# Reading an antibody interface with a YHS domain-containing protein

The starting design is an antibody Fv modelled against a YHS domain-containing protein from Chloroflexota, possibly just one domain of it.

Target: MSVAIDPVCGMEVEIHDEALTATIDVASLSVATQPGRTAGAPDPNVAGGERFWFCGRGCLLDFQDEPERFLDAGFQPSGM

Starting design: VH: QVQLQQSGAELVRPGTSVKISCKASGYTISKHHIGWVKQRPGHGLEWIGDINFKIGVPNYNEKFKGKATLTADTSSSTAYMQLSSLTSEDSAVYFCATRYRSVMYWGQGTTLTVSS VL: DIQMTQSSSSFSVSLGDRTTITCKASEDLYFNMAWFQQKPGNAPRLLISGISNLKTGVPSRFSGSGSGKDYTLSITSLQTEDVATYYCQQDRGVVVTFGGGTKLEIK

Backbone model:
């Protein structure tokens, strides 16, 4: 069973059809070329898009508000 | 400037239906959710559900399934909530809300009074 | 549904004091917890999301903390404009739920 790490809280999330997920156009963000930044899964349906998974709706909404904050290489998730 | 404008107060009879609107302006809403909240004196805040403008599929609080119907019209940037089979328990202030760029924006509220 | 309990429904505080409001969840929320402020006649205002993430435009005297099932909103140096009802909210589960609210009044 595949897992992903919630980029906001750091919790492991099981990847399945009903998992909370979002795709962000990371290629348009300033963090896109930063070495060591957090990376999602490439989304074949969205050019430059990366897919992320979330443990809950709160994490998904916080991520969508400030994606560059949580993708920055210096960000340390507080929930792990 | 982001703004949510709700339709005006309603005074209706039990057993009827009402449709409350929430028009969004000041940003592109196609990727955003509109949430709906009920507030009665002494009952605090109750989440009714939300709907994404692009997908158009609502998520409901189970308590409000069958009572509330959420729809969205992307072309007019307007979300709607229909409340059916009204009773006095449905008398409340109803808010719409959305999150945009780390800020939460709310409509002004729509007061519904269900009176026999 | 996840229940959110605010044990204090109201209390009076003095201007300039530090105040805390507590909220208990029936299940672990992990990070999916928020605080709202509401003044009479107005819509609620999101203060904090993700337990401790202060939202844009919210004064730094507000802070949030907690883990597991127990959460706290702190207000340092209370101001007159902080007189309001404060609600905790969880959005971990399928259904979003709010606490019953805690009303702050000035002595």
């Amino acid at each position: 069973m595949s897992v992903a790490i919630d980029p906001v809280c750091g919790m492991e999330v099981e990847i399945h059809d009903e998992a909370l997920t979002a795709t962000i156009d990371v290629a348009s963000l300033s963090v896109a070329t930063q070495p060591g930044r957090t990376a999602g899964a490439p989304d074949p349906n969205v050019a430059g898009g990366e897919r992320f998974w979330f443990c809950g709706r709160g994490c998904l909404l916080d991520f969508q508000d400030e994606p560059e904050r949580f993708l920055d290489a210096g960000f340390q998730p507080s929930g792990m | 400037q982001v703004q949510l404008q709700q339709s005006g107060a309603e005074l209706v009879r039990p057993g009827t239906s009402v449709k409350i609107s929430c028009k969004a302006s000041g940003y592109t809403i196609s990727k955003h959710h509109i949430g709906w909240v009920k507030q009665r004196p002494g009952h605090g805040l109750e989440w009714i559900g939300d709907i994404n403008f692009k997908i158009g599929v609502p998520n409901y609080n189970e308590k409000f399934k069958g009572k509330a119907t959420l729809t969205a019209d992307t072309s007019s940037s307007t979300a709607y909530m229909q409340l059916s089979s009204l009773t006095s328990e449905d008398s409340a202030v109803y808010f719409c809300a959305t999150r945009y760029r780390s800020v939460m924006y709310w409509g002004q509220g729509t007061t519904l009074t269900v009176s026999s | 549904d996840i229940q959110m309990t605010q044990s204090s429904s109201s209390f009076s505080v003095s201007l300039g004091d530090r105040t805390t409001i507590t909220c208990k969840a029936s299940e672990d929320l992990y990070f999916n917890m928020a605080w709202f402020q509401q003044k009479p006649g107005n819509a609620p205002r999101l203060l904090i999301s993700g337990i401790s993430n202060l939202k844009t435009g919210v004064p730094s005297r507000f802070s949030g903390s907690g883990s597991g099932k127990d959460y706290t909103l702190s207000i340092t140096s209370l101001q007159t404009e902080d007189v309001a009802t404060y609600y905790c909210q969880q959005d971990r589960g399928v259904v979003v739920t709010f606490g019953g609210g805690t009303k702050l009044e000035i002595k």

All structures and binding effects here are computed, and none has been measured. Numbering is sequential along each chain. H: and L: mark the binder's heavy and light chains, while target residues have no prefix.

The Fv sits mainly on a helical stretch beginning at R57. H:D50 forms a salt bridge with that arginine, and L:N32 and L:D91 hydrogen-bond to the backbone around it. Further along, H:R99 lies against L61 and pairs with D62 and D65. L:S49 and L:K55 also engage D62, and L:N53 hydrogen-bonds to R69. To the side, L:Y30 rests on M11 and L:F31 on C9.

## The periphery and the helical face

Swap in H:H33F + H:I55D + L:V94A and the binder is predicted to bind more strongly, making this the reference, the design that further changes build on. None of these positions holds a steady target contact before or after, and H:S102 loses its packing against E66, so the contacts don't explain the gain.

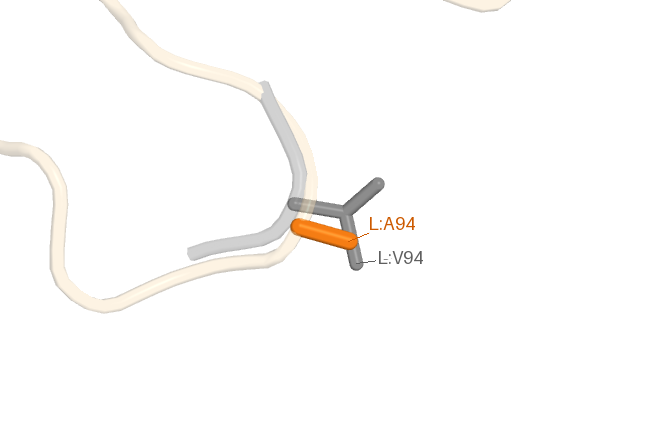
L:V94A, with no target residue near enough to draw; close-ups show old side chains gray, new ones orange and target residues blue. These views use one predicted model apiece and draw its polar contacts as dashes; only those that persist from model to model count as bonds in the text.

In the L:N32G + L:S49G + L:G50S variant, the predicted hold on the target is much weaker. It cannot be placed reliably, but glycine lacks the side chains that let L:N32 bond to the G58 and C59 backbone and L:S49 to D62, a plausible cost.

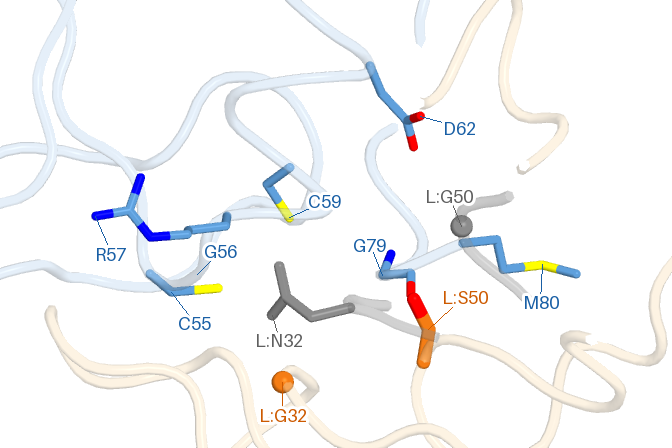
L:N32G and L:G50S near G56, R57, C59 and D62.

If the binder undergoes H:D50E + L:F31Y + L:K55Y, its complex is expected to form less readily. The pose is uncertain. These changes lengthen R57's acidic partner, add a hydroxyl to the ring against C9 and S78, and remove a lysine that pairs with D65 in the reference. Any could be responsible.

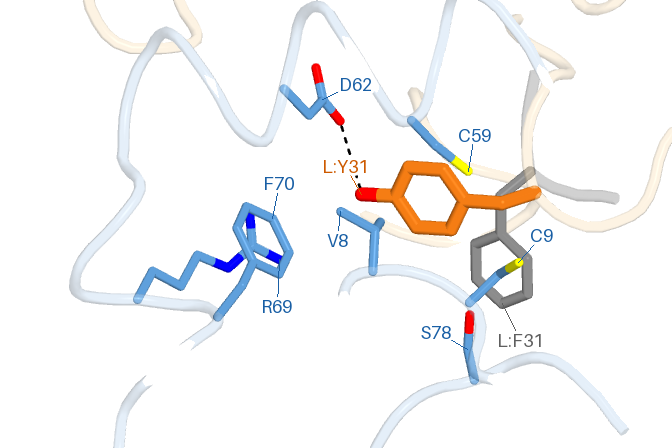
L:F31Y among V8, C9, D62 and S78.

With H:R99D + L:F31N + L:N32H, the modelled association deteriorates sharply, leaving no trustworthy pose. An acid replacing the arginine beside D62 and D65 probably turns attraction into repulsion, though L:F31's packing and L:N32's hydrogen bonds are also at stake.

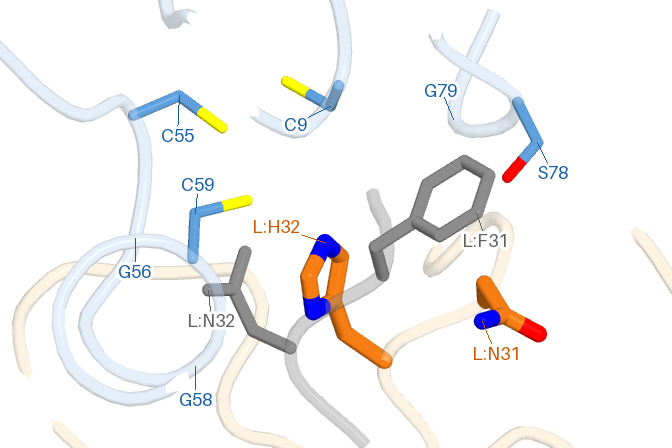
L:N32H and L:F31N near C9, G58, C59 and S78.

## The light chain along R57 to D62

The binder with H:V57K + L:Y30N + L:D91S is predicted to outbind the reference and replaces it. L:N30 still lies against M11, and H:K57 has no lasting contact. L:S91 keeps the R57 contacts and a hydrogen bond to G58's backbone, though the backbone-to-backbone bond with G58 goes. Removing an acid and adding a lysine may suit this acidic helix, but the contacts reveal no clear cause.

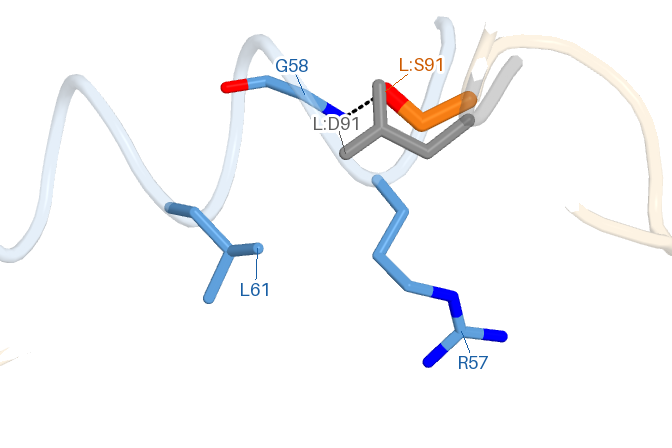
L:D91S beside R57, G58 and L61.

Swap in L:N32K + L:G50K and predicted binding stays about level, so the reference stands. Both lysines form salt bridges with D62, and the pose shifts, bringing H:F33 onto L60 and Q64. However, packing against M11 and C9 is lost, and L:K50 sits near the like-charged R69. Gains and losses may cancel.

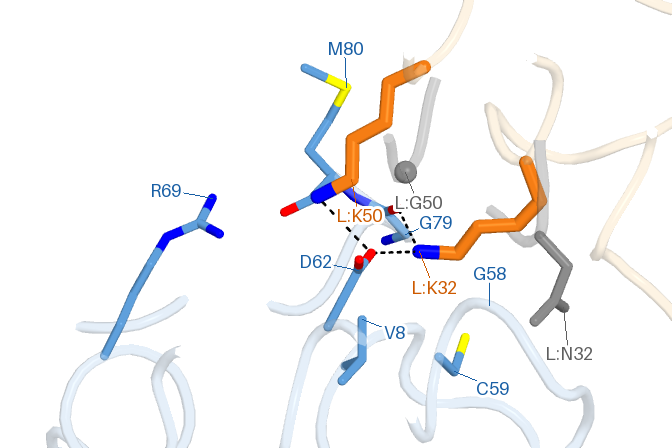
L:N32K and L:G50K with D62, R69, G79 and M80.

In the H:F33L + L:A94Y variant, the computed hold is essentially unchanged, and neither change is kept. H:F33 only grazes the helix, and leucine makes no steady contact, while L:Y94 merely brushes R57. Elsewhere, L:F31 gains V8 and H:S102 loses its hydrogen bond to E66.

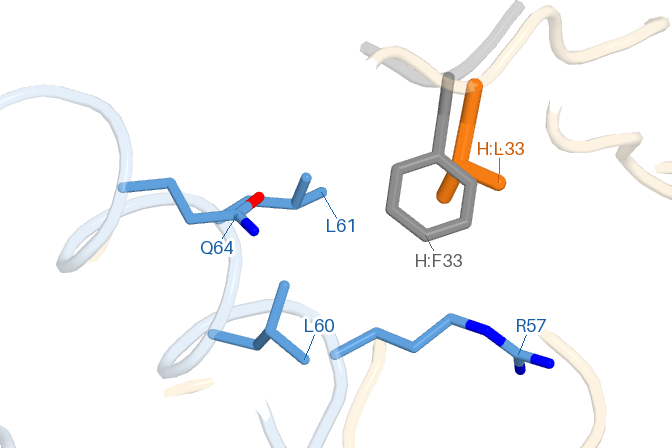
H:F33L near R57, L60, L61 and Q64.

## The acidic patch at D62, D65 and E66

If the binder undergoes H:S102D + L:K55N, the complex is predicted to form far less readily. No dependable pose emerges, but charge is a likely reason: E66's hydrogen-bond partner becomes an acid, and D65 loses its lysine.

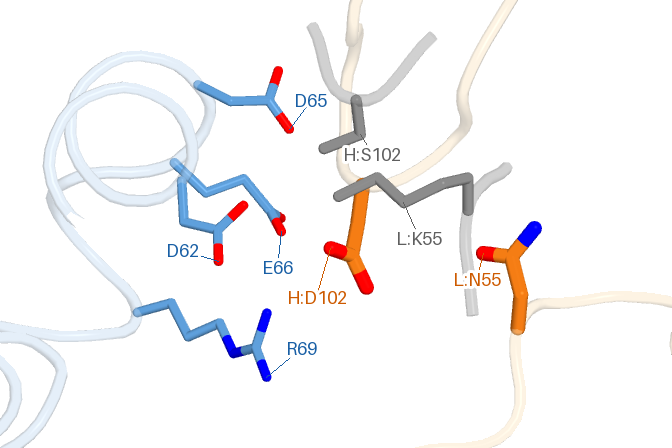
H:S102D and L:K55N near D62, D65, E66 and R69.

With H:S102Y + L:G50R, the computed association weakens. Tyrosine trades the E66 hydrogen bond for packing. L:R50 forms a salt bridge with D62 in place of glycine's backbone hydrogen bond, but also brings positive charge near R69, which may offset that attraction.

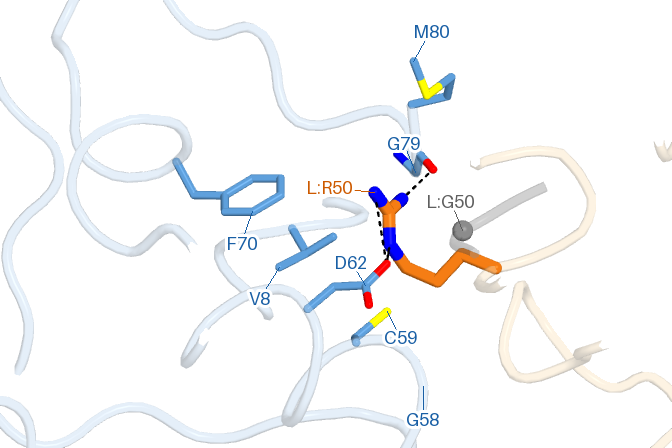
L:G50R among V8, G58, C59, D62 and G79.

The binder with H:R99Y + L:F31N + L:N32H falls far below the reference in predicted binding, and its placement is unresolved. Tyrosine, like aspartate earlier, cannot replace H:R99's salt bridges. Both variants share the same light-chain changes, however, so losing the arginine cannot take sole blame.

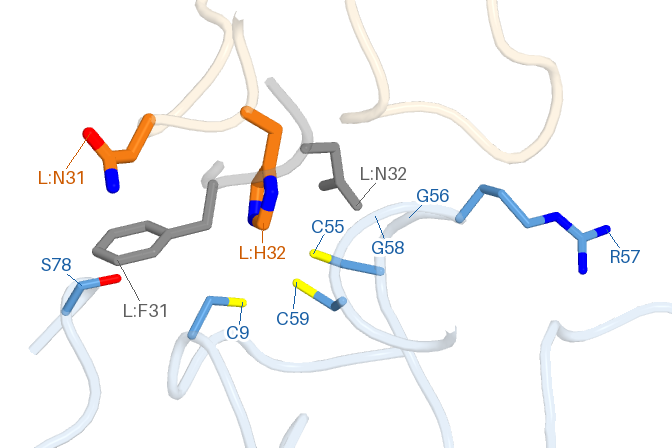
L:N32H and L:F31N beside C9, G56, G58 and C59.

Swap in H:S102Y + L:G50N and you get a weaker predicted binder. The tyrosine lies against D65 and E66 and the asparagine against C59 and D62, but neither retains its predecessor's hydrogen bond. Both H:S102Y variants lose ground, which suggests serine suits E66 better, although both also replace L:G50.

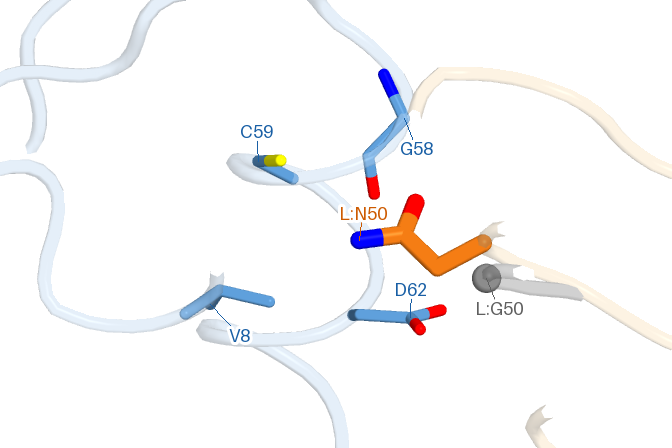
L:G50N with V8, G58, C59 and D62.

## Around R57 and the CDR1 loops

In the H:N59T + H:R101K variant, the modelled hold is stronger, and it becomes the reference. Where H:N59 only skims R57, threonine nestles against it and forms a hydrogen bond, as its methyl and hydroxyl groups allow. H:K101 stays as marginal to D65 as the arginine, so threonine is the likelier contributor.

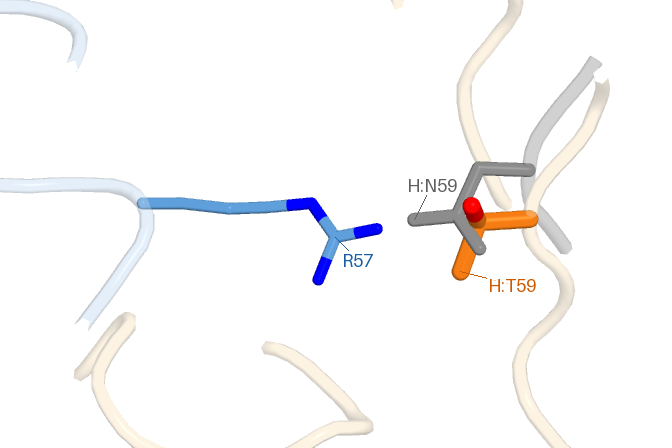
H:N59T beside R57.

If the binder undergoes H:F33W + L:S49Y, its complex is expected to form much less readily. With no reliable pose, crowding is only a guess: tryptophan adds bulk near L60 and L61, and tyrosine replaces a small serine bonded to D62.

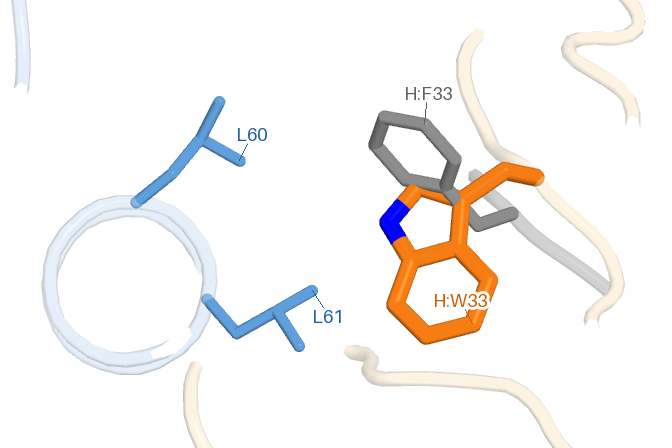
H:F33W near L60 and L61, laid onto the earlier design's pose.

With L:F31N + L:N32Y + L:G93T, predicted association seems to hold, and the reference stays. In a shifted pose, L:Y32 hydrogen-bonds to D62 instead of the G58 and C59 backbone, while L:T93 bonds backbone to backbone with R57. Against that, L:N31 has no steady partner, and the M11 packing and the hydrogen bonds from L:S49 and L:N53 disappear.

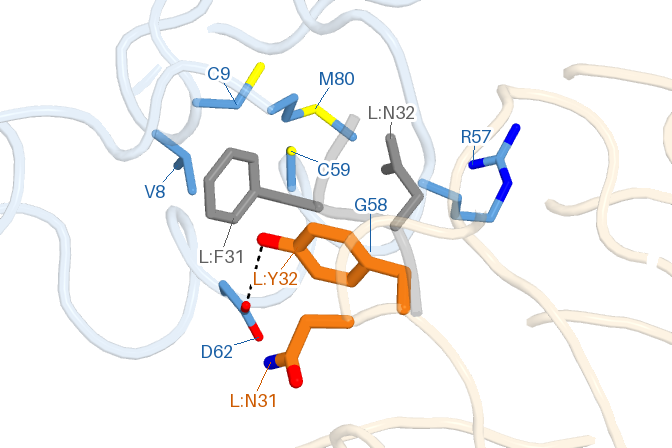
L:N32Y and L:F31N near C9, G58, C59 and D62.

The binder with H:H32R + L:N32Y is predicted to underperform the reference. Tyrosine again exchanges bonds to the target backbone for one to D62, and the pose moves. The heavy chain gains contacts at L60 and Q64, though H:R32 itself only brushes Q64 and D65. Lost light-chain packing at M11, C9 and S78 may outweigh this.

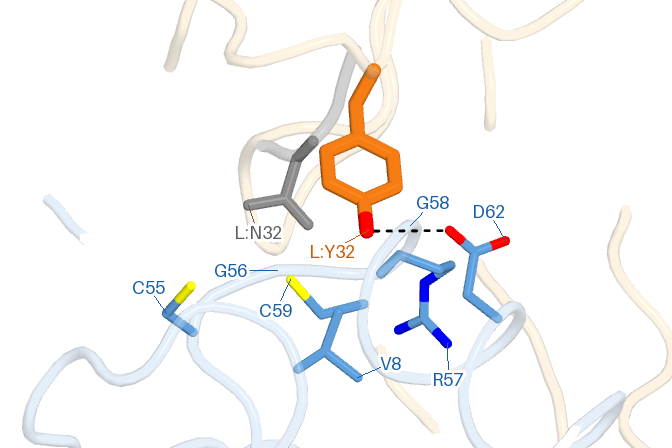
L:N32Y among G56, G58, C59 and D62.

Swap in H:H32R + L:F31N and the binder ends up stronger in the prediction, becoming the reference. L:N31 gives up the ring's contacts with C9, S78 and G79 to sit against C59 and hydrogen-bond to D62. H:R32 remains peripheral, but H:K31's backbone bonds to Q64 and H:F33 settles onto L60. Every earlier variant carrying either change also replaces L:N32, so keeping that asparagine may be what lets this pair help.

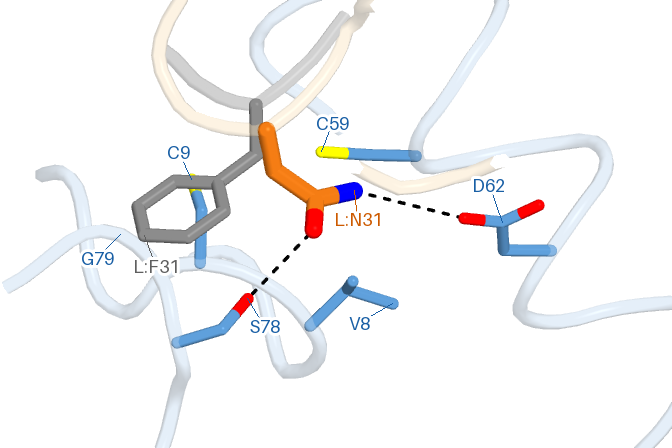
L:F31N with C9, C59, D62, S78 and G79.

In the H:T59N + L:G93T variant, the predicted hold is weaker. Restoring asparagine removes threonine's hydrogen bond and packing at R57, which L:T93 scarcely reaches. The H:S102 bond to E66 and L:N31 bond to D62 also go. This supports a role for H:T59 without isolating it.

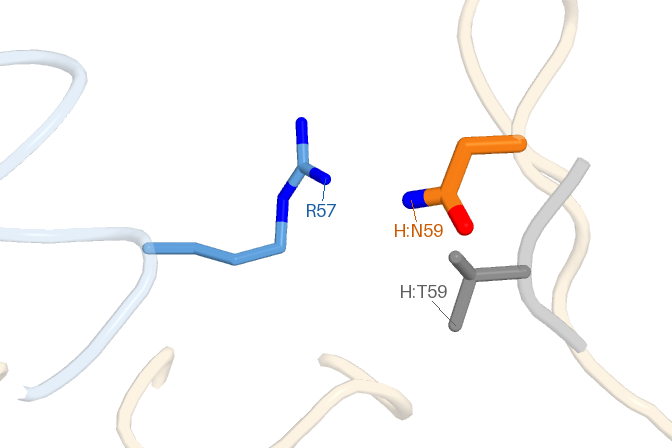
H:T59N beside R57.

## The interface as a whole

The best design is the reference reached with H:H32R + L:F31N. It also carries H:H33F + H:I55D + H:V57K + H:N59T + H:R101K + L:Y30N + L:D91S + L:V94A. Its predicted binding is far better than the start's, with moderate confidence in the modelled interface.

Final design: VH: QVQLQQSGAELVRPGTSVKISCKASGYTISKRFIGWVKQRPGHGLEWIGDINFKDGKPTYNEKFKGKATLTADTSSSTAYMQLSSLTSEDSAVYFCATRYKSVMYWGQGTTLTVSS VL: DIQMTQSSSSFSVSLGDRTTITCKASEDLNNNMAWFQQKPGNAPRLLISGISNLKTGVPSRFSGSGSGKDYTLSITSLQTEDVATYYCQQSRGAVVTFGGGTKLEIK

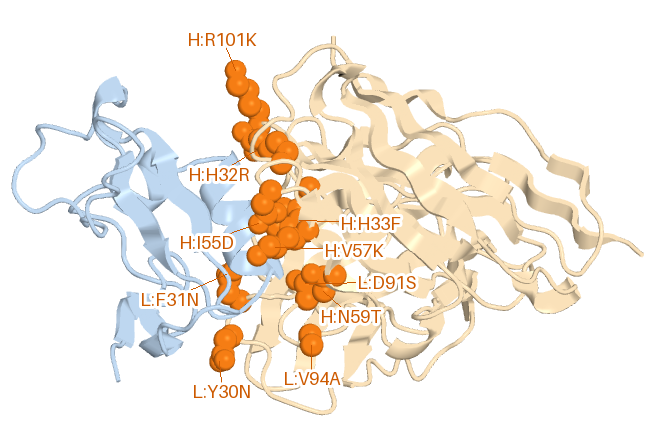
The final complex, with the target pale blue, the binder pale orange and side chains that differ from the start as orange spheres.

The predictions favor surrounding R57 with an acid at H:D50 and small hydroxyl side chains at H:T59 and L:S91, while L:N32's amide bonds to the adjacent backbone. Along D62, D65 and E66, they favor positive charges at H:R99 and L:K55, supported by compact hydrogen-bonding residues at L:N31, L:S49 and H:S102 and the backbone of L:G50. H:F33 supplies hydrophobic packing against L60.

Because the changes come in groups, these preferences are inferences. The predictions argue against placing acids opposite the acidic patch, stripping its positive partners, or putting bulky rings at L:S49 and H:S102. Variants that replace L:N32 or L:G50 at best break even, including those that gain a salt bridge.